Nanobody substitutions against an Asp23/Gls24 family protein

The starting design was a 115-residue nanobody directed at an Asp23/Gls24 family envelope stress response protein from Chloroflexota. All three of its binding loops (CDRs) lay against a patch of target helices and loops.

Target sequence: MSEGQRVKVPPVMVIQVEDSMDVMLARNIARRAASLLGFNTASRAQVASAVASLVGIILNAGERQVINLHGLRQGIDVGIQVVCDAPWLADASPENATVALRAKMGKIMDEISLVPTAVPHIEMVLWLTAERSKQSSPPHS

Starting nanobody: QLQLVESGGGLVQAGGSMRLSCAASRNLSFFVSGWHRQAPGKQRELVAKIVWRRIYYADSVKGRFTISRDNTKNTVYLQMNSLKVEDTAVYYCAAKNIFDGEQYWGQGTQVTVSS

The predicted pose of the binder on its target:
């Protein structure tokens, strides 16, 4: 459990989602952001897959939206955060929407929820752990 | 599973009005809901769709048709005004799950506009 305020840190990246042609660009941006934060190849693929799923949800809703990716720091913890406004979910129970989001993507990311702000938004987080780091190999004994 | 049942179709004179209803077996909060139509010998076309506050209309029906949704009644409506003979078709209720993209269809209801 990390104490303290969550703070956005570099990198900060923005994905414009307009049609299905944006899926590959979105995956590539997500991989690059995760790489810059020190995630290993498997975890970069996890982040890219979660972002691709989010693109699919936006497009299924018939929407155009911006996905924001940035590094996240809380105390000693570092991770990657993905945020997207989801006004089309304003009529849904935030709890039920969060369950549906987790059923879709919950084994990929550590945190997934619909945040019921004035304009609801989807937030996802993957924390950089030793297992997920590209520098995570243990010392030889 | 989602079941969709249309009602309200029938025969109407040109220039008249008609309201279609679509009853859903579940809450539609996670769905893009709408109406399609298929005239004899033509491909099925989107007429109108609604998700939350966002509404789309086909150009051929703008200003004449109004889609609305009542999530408390799990029902989608299509108000059709100033009907034309060209509006004659089978009208299908449709819903698409936003999270998995699965598409559901009703059985259709016939709308016939006579001159």
């Amino acid at each position: 459990m990390s104490e303290g305020q969550r703070v956005k840190v570099p990198p900060v990246m923005v994905i414009q989602v307009e049609d299905s042609m944006d899926v590959m660009l979105a995956r590539n941006i997500a991989r690059r952001a995760a790489s810059l934060l020190g995630f290993n190849t498997a975890s970069r693929a996890q982040v890219a897959s979660a972002v691709a799923s989010l693109v699919g949800i936006i497009l299924n809703a018939g929407e155009r939206q911006v996905i924001n990716l940035h590094g996240l720091r809380q105390g000693i913890d570092v991770g990657i955060q993905v945020v997207c406004d989801a006004p089309w979910l304003a009529d849904a129970s935030p709890e039920n929407a969060t369950v549906a989001l987790r059923a879709k993507m919950g084994k990929i990311m550590d945190e997934i929820s619909l945040v019921p702000t004035a304009v609801p938004h989807i937030e996802m987080v993957l924390w950089l752990t030793a297992e997920r780091s590209k520098q995570s190999s243990p010392p030889h004994s | 599973q989602l079941q969709l049942v249309e009602s309200g179709g029938g025969l109407v004179q040109a220039g008249g009005s008609m309201r279609l209803s679509c009853a859903a077996s579940r809450n539609l909060s996670f769905f893009v809901s709408g109406w399609h139509r298929q005239a004899p010998g033509k491909q099925r076309e989107l007429v109108a769709k609604i998700v939350w506050r966002r509404i789309y209309y086909a150009d051929s029906v703008k200003g004449r048709f109004t889609i609305s949704r009542d999530n408390t009644k799990n029902t989608v409506y299509l108000q059709m005004n100033s009907l034309k003979v060209e509006d004659t078709a089978v009208y299908y209720c449709a819903a698409k799950n936003i999270f998995d993209g699965e598409q559901y269809w009703g059985q259709g209801t016939q709308v016939t506009v006579s001159s």

Residues are numbered sequentially along each chain, without an antibody scheme. The binder's CDR1 sat by target Ala92, while in CDR2, Trp52 covered the target loop around Trp88. From CDR3, Ile98 and Phe99 reached a hydrophobic surface including target Ile57, Leu89 and Leu101. All structures and outcomes here were computed predictions, not laboratory measurements. Each design was built from, and compared with, the best so far, called the parent.

The first design combined F30L and F99V. Phe30 had touched target Ala92, Asn96 and Ala97, and Phe99 target Ile57, Leu89, Ala100 and Leu101. The modelled interaction got stronger, and this became the parent. Leu30 kept only target Ala97, while Val99 met target Ala100, Leu101 and Lys104. The smaller footprint did not explain the gain.

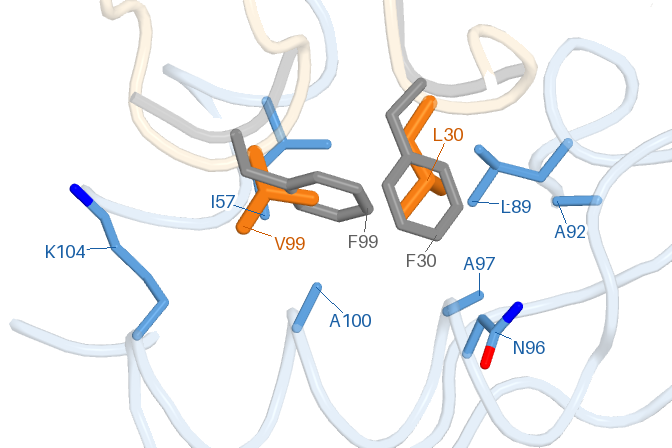
F30L and F99V, with old side chains gray, new ones orange and target residues, including Ala97 and Ala100, blue. These views use one predicted model apiece and draw its polar contacts as dashes; a bond that most other predictions lack is treated as absent in the text.

Next came S29G, L30F and I98V. Ser29 had rested on target Ala92, Leu30 on target Ala97, and Ile98 on target Ile57, Ala61 and Trp88. The set was predicted to be deleterious and was dropped. Phe30 regained its earlier contacts, but Gly29 only grazed the surface and Val98 lost target Ile57 and Trp88, so trimming those side chains may have cost useful packing.

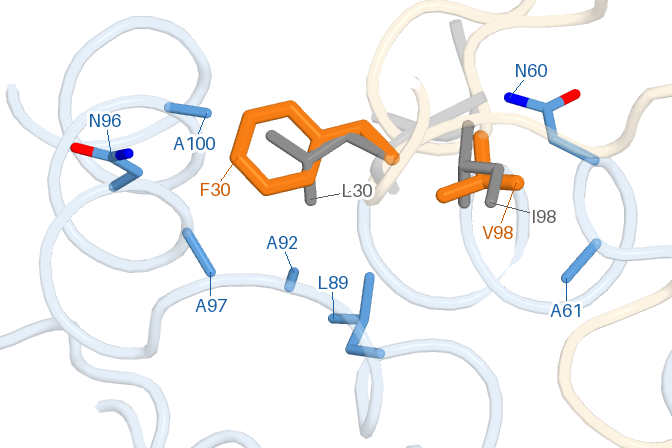
I98V and L30F near target Asn60, Ala61, Ala92 and Ala97.

W52V and V99W replaced the tryptophan lying across target Pro87, Trp88, Ala90 and Asp91 and the valine beside target Leu101. The modelled interaction got much weaker, and the parent stayed. The nanobody could not be placed reliably; a lost ring at 52 or crowding at 99 could have been responsible.

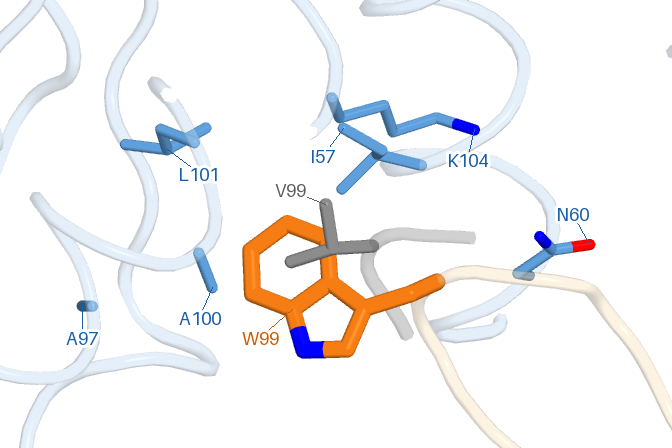
V99W among target Ile57, Ala100, Leu101 and Lys104.

R54Y changed a CDR2 arginine that formed a salt bridge with target Glu63. This substitution was predicted to be beneficial and was carried forward. Tyr54 still packed against the glutamate, suggesting that a fairly rigid ring served this spot better than a flexible, charged chain.

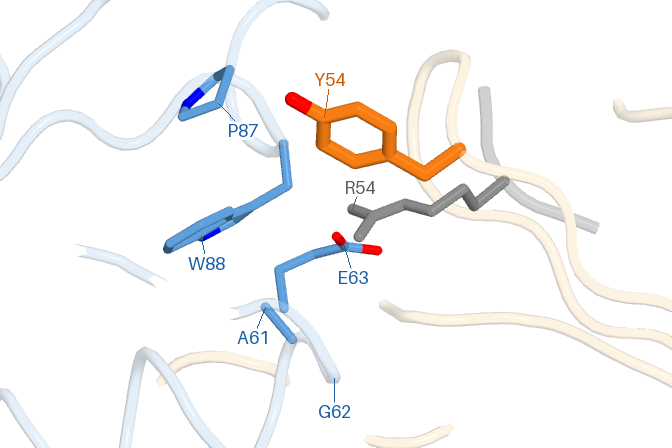
R54Y beside target Glu63, Pro87 and Trp88.

K49Q, V51Y and W52M also fell in CDR2. Lys49 had made no lasting contact, Val51 had brushed target Ala61 and Trp88, and Trp52 had covered target Pro87, Trp88 and Ala90. Predicted to be strongly deleterious, the trio was discarded. No dependable binding arrangement emerged. Methionine may have been a poor substitute for the flat indole ring, although its effect was not isolated.

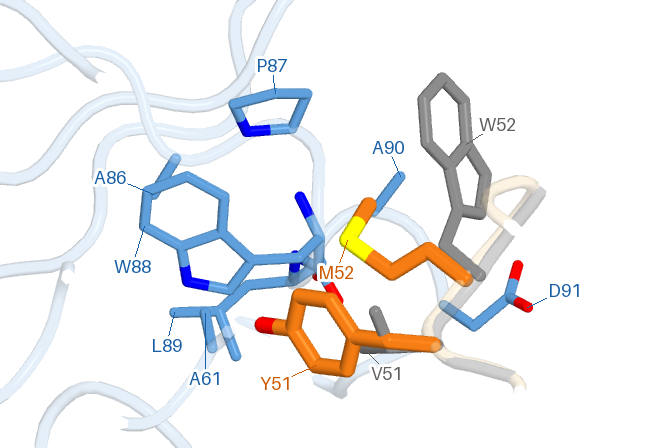
W52M and V51Y laid onto the parent's pose, near target Pro87, Trp88 and Ala90.

V99F restored the starting residue where valine touched target Ala100, Leu101 and Lys104. The modelled interaction got much weaker, so valine stayed. Phe99 reached target Ile57 and Leu89 again, and other contacts appeared, but binder Leu30 lost target Ala97 and binder Trp52 lost target Pro87. The larger ring may have shifted how the other loops sat.

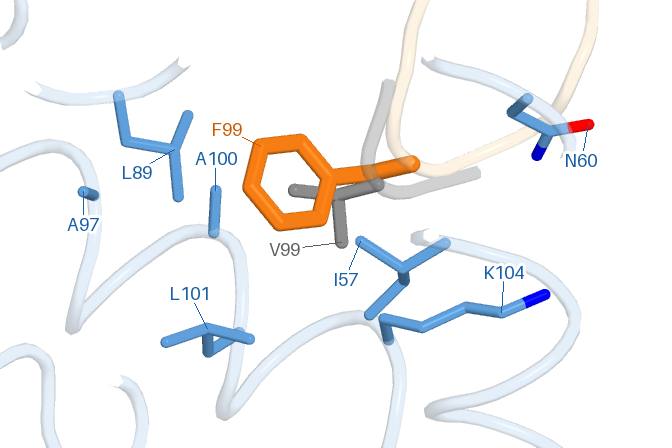
V99F among target Ile57, Leu89, Ala100 and Leu101.

S29T and D100T altered a serine packed against target Asp91 and Ala92 and an aspartate that skimmed target Asn60 and Lys104. The pair was predicted to be strongly deleterious, leaving the parent in place. There was no reliable pose to explain why such modest changes mattered so much.

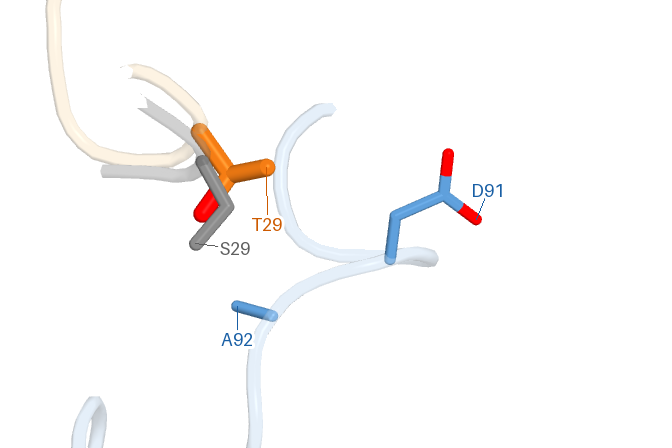
S29T beside target Asp91 and Ala92.

Another design paired L30Y with W52M. In the parent, Leu30 touched target Ala92 and Ala97, and Trp52 target Pro87, Trp88 and Ala90. The modelled interaction got far weaker, and neither substitution was kept. Placement was again uncertain, as in both earlier designs lacking Trp52, which cast suspicion on the loss of that ring.

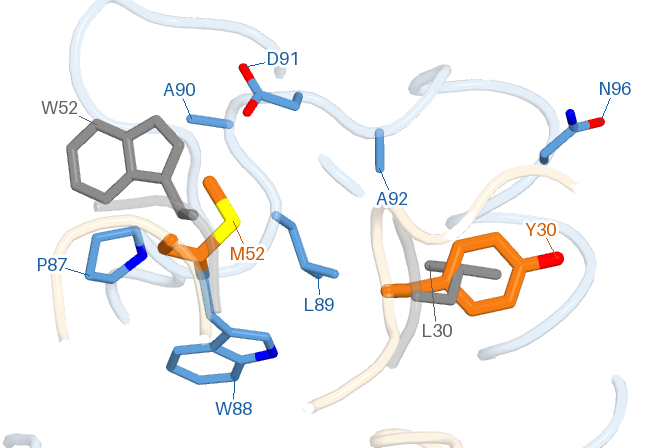
W52M and L30Y near target Pro87, Trp88 and Ala92.

S29T, V99F and D100T were then combined. Ser29 had lain against target Asp91 and Ala92, Val99 against target Ala100, Leu101 and Lys104, and binder Asp100 at the rim. Together they were predicted to be beneficial, giving a new parent. Thr29 kept the serine's partners, Thr100 stayed peripheral, and Phe99 spanned target Ile57, Leu89, Ala100 and Leu101. The ring plausibly filled this hydrophobic patch better, yet it had reached the same residues when introduced alone. The contacts did not reveal why changes that were unfavorable apart helped together.

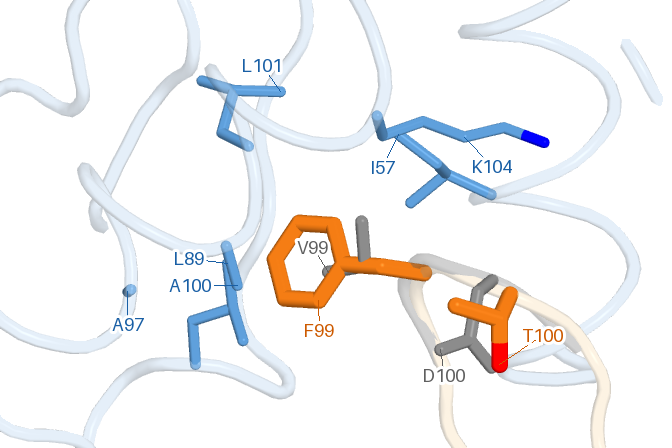
V99F and D100T with target Ile57, Leu89, Ala100 and Leu101.

Y54I, I98L and F99I followed. Tyr54 had touched target Glu63 and Pro87, and Phe99 the hydrophobic patch; Ile98 had met target Ala61 and Trp88, with a backbone hydrogen bond to target Asn60. A much weaker modelled interaction ruled this design out. Ile54 lost the proline, Leu98 lost the hydrogen bond, and Ile99 fell short of target Ile57 and Leu89. Since all the replacements were hydrophobic, shape and reach probably mattered.

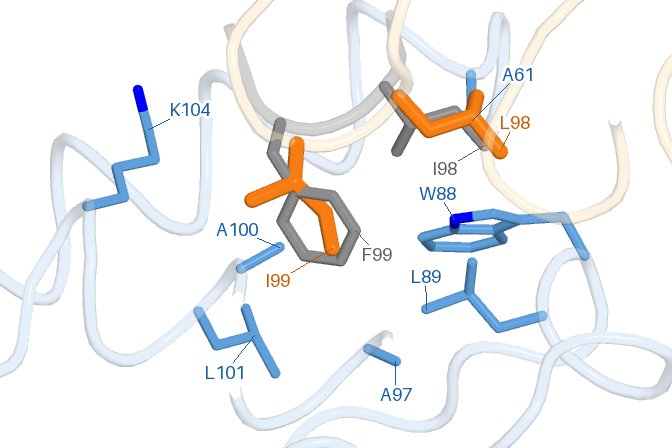
F99I and I98L near target Ala61, Trp88, Leu89 and Leu101.

W52R, N97V and G101R replaced the tryptophan on the target's Trp88 loop and two CDR3 residues that only grazed target Asn60. They were predicted to be highly deleterious and were set aside. No trustworthy pose remained. Putting bulky, charged arginines by a largely nonpolar surface was one possible cause.

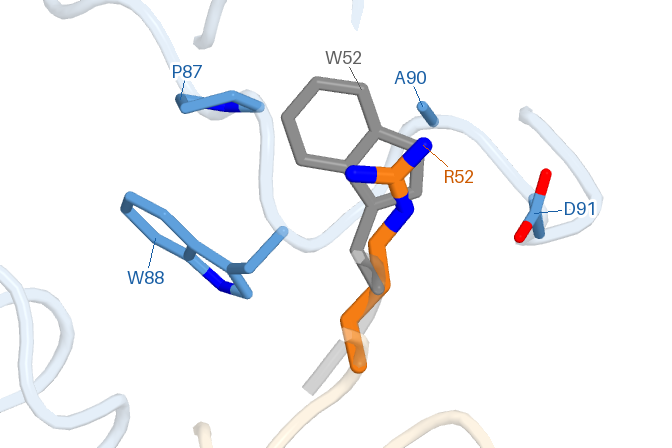
W52R against target Pro87, Trp88, Ala90 and Asp91.

With L30M, V51L and Y54F, the old contacts were Leu30 on target Ala97, Val51 on target Trp88, and Tyr54 on target Glu63 and Pro87. The predicted effect was about neutral, and the parent was retained. Met30 added target Ala92, Asn96 and Ala100, Leu51 added target Ala61, and Phe54 added target Trp88. Broader contact apparently brought no net advantage.

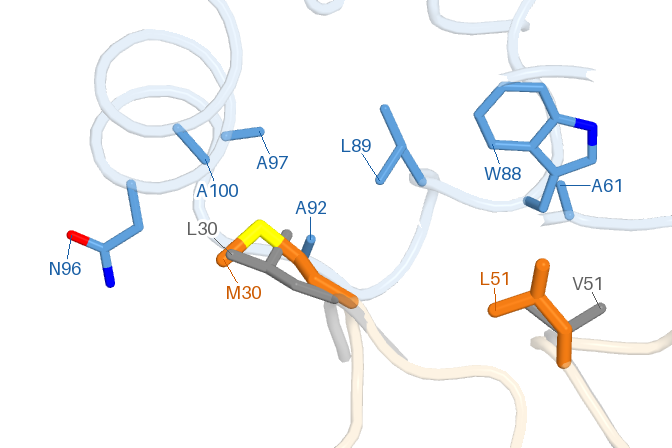
L30M and V51L near target Ala61, Trp88, Asn96 and Ala97.

E102I changed a CDR3 glutamate with no persistent target partner. The modelled interaction got weaker, so glutamate stayed. Ile102 had no such partner either, leaving the result unexplained by contacts; an effect on loop shape was possible.

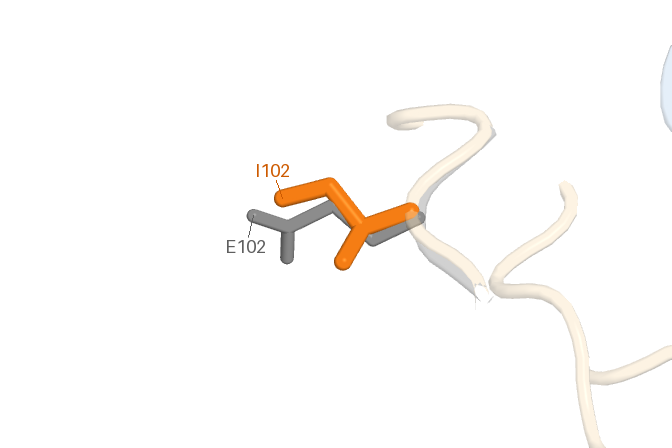
E102I, with no target residue close enough to draw.

T100D returned aspartate to a position where threonine lightly touched target Asn60. It was predicted to be neutral, and the parent kept threonine. Asp100 made the same glancing contact. By inference, Thr29 rather than Thr100 was what had made Phe99 favorable.

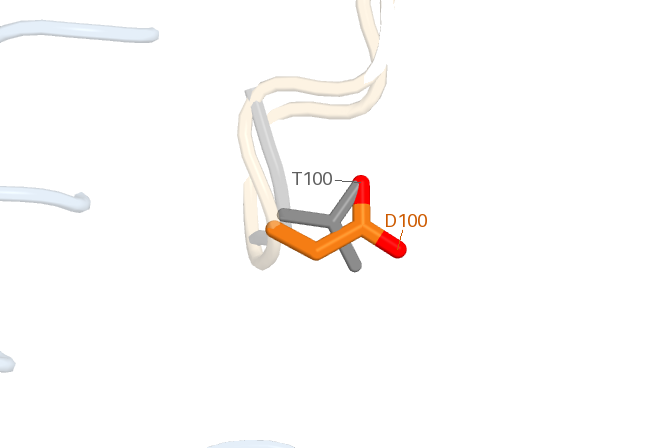
T100D, with no target residue near enough to appear.

F99M exchanged the ring lying on target Ile57, Leu89, Ala100 and Leu101 for a flexible chain. The substitution was predicted to be deleterious and was not adopted. Met99 kept those partners and added a backbone hydrogen bond to target Lys104, while binder Asn71 gained a hydrogen bond to target Asp91. The rigid ring may simply have packed more snugly.

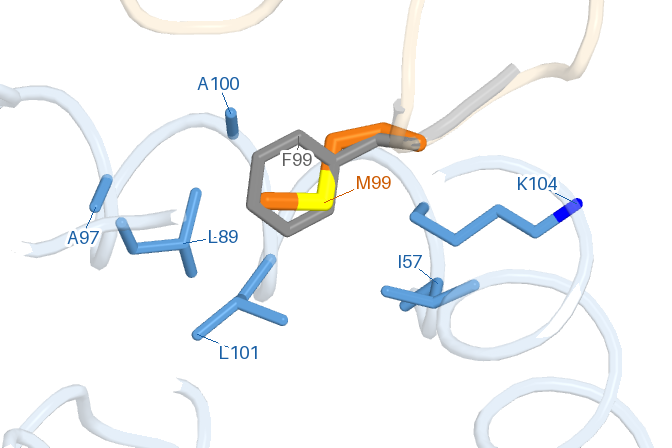
F99M among target Ile57, Leu89, Leu101 and Lys104.

F99S and T100A shortened the same phenylalanine and the threonine near target Asn60. The modelled interaction got much weaker, and the parent stood. The nanobody had no convincing placement, probably because a small, polar serine could not cover the hydrophobic patch, though the alanine was not tested separately.

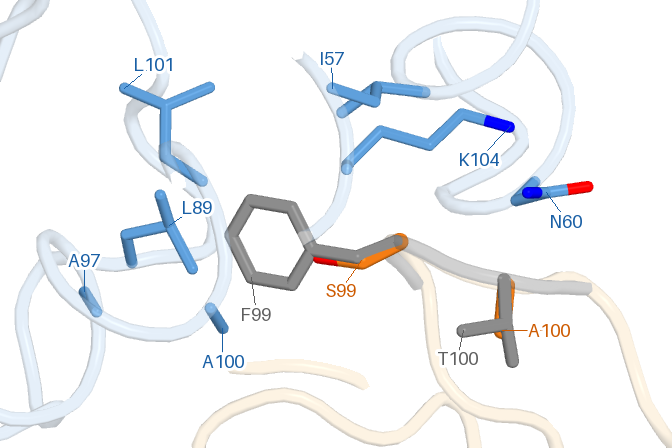
F99S and T100A laid onto the parent's pose, near target Ile57, Asn60, Leu89 and Leu101.

The best design overall was the ninth, carrying S29T, F30L, R54Y and D100T relative to the start. Its modelled interaction was far stronger than the starting one, and its interface was predicted with confidence.

Final nanobody: QLQLVESGGGLVQAGGSMRLSCAASRNLTLFVSGWHRQAPGKQRELVAKIVWRYIYYADSVKGRFTISRDNTKNTVYLQMNSLKVEDTAVYYCAAKNIFTGEQYWGQGTQVTVSS

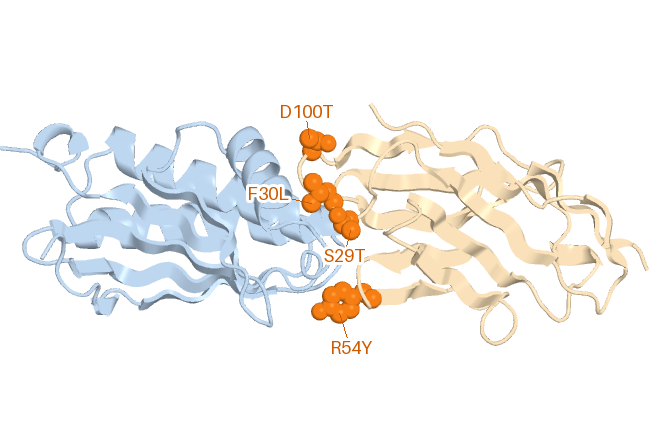
The final complex, with the target pale blue, the binder pale orange and side chains that differ from the start as orange spheres.

Against this target, the predictions favored a binder with tryptophan at 52 over target Pro87, Trp88 and Ala90, isoleucine at 98 beside target Asn60, Ala61 and Trp88, and an aromatic ring at 54 against target Glu63. Phenylalanine at 99 suited the hydrophobic patch when threonine occupied 29; with serine there, valine fared better. Leucine served at 30, and binder Val32, Val51 and Lys96 completed the interface. The predictions disfavored every design that replaced Trp52 or Ile98, always alongside other substitutions, as well as isoleucine at 102 and designs with a flexible, polar or very large side chain at 99.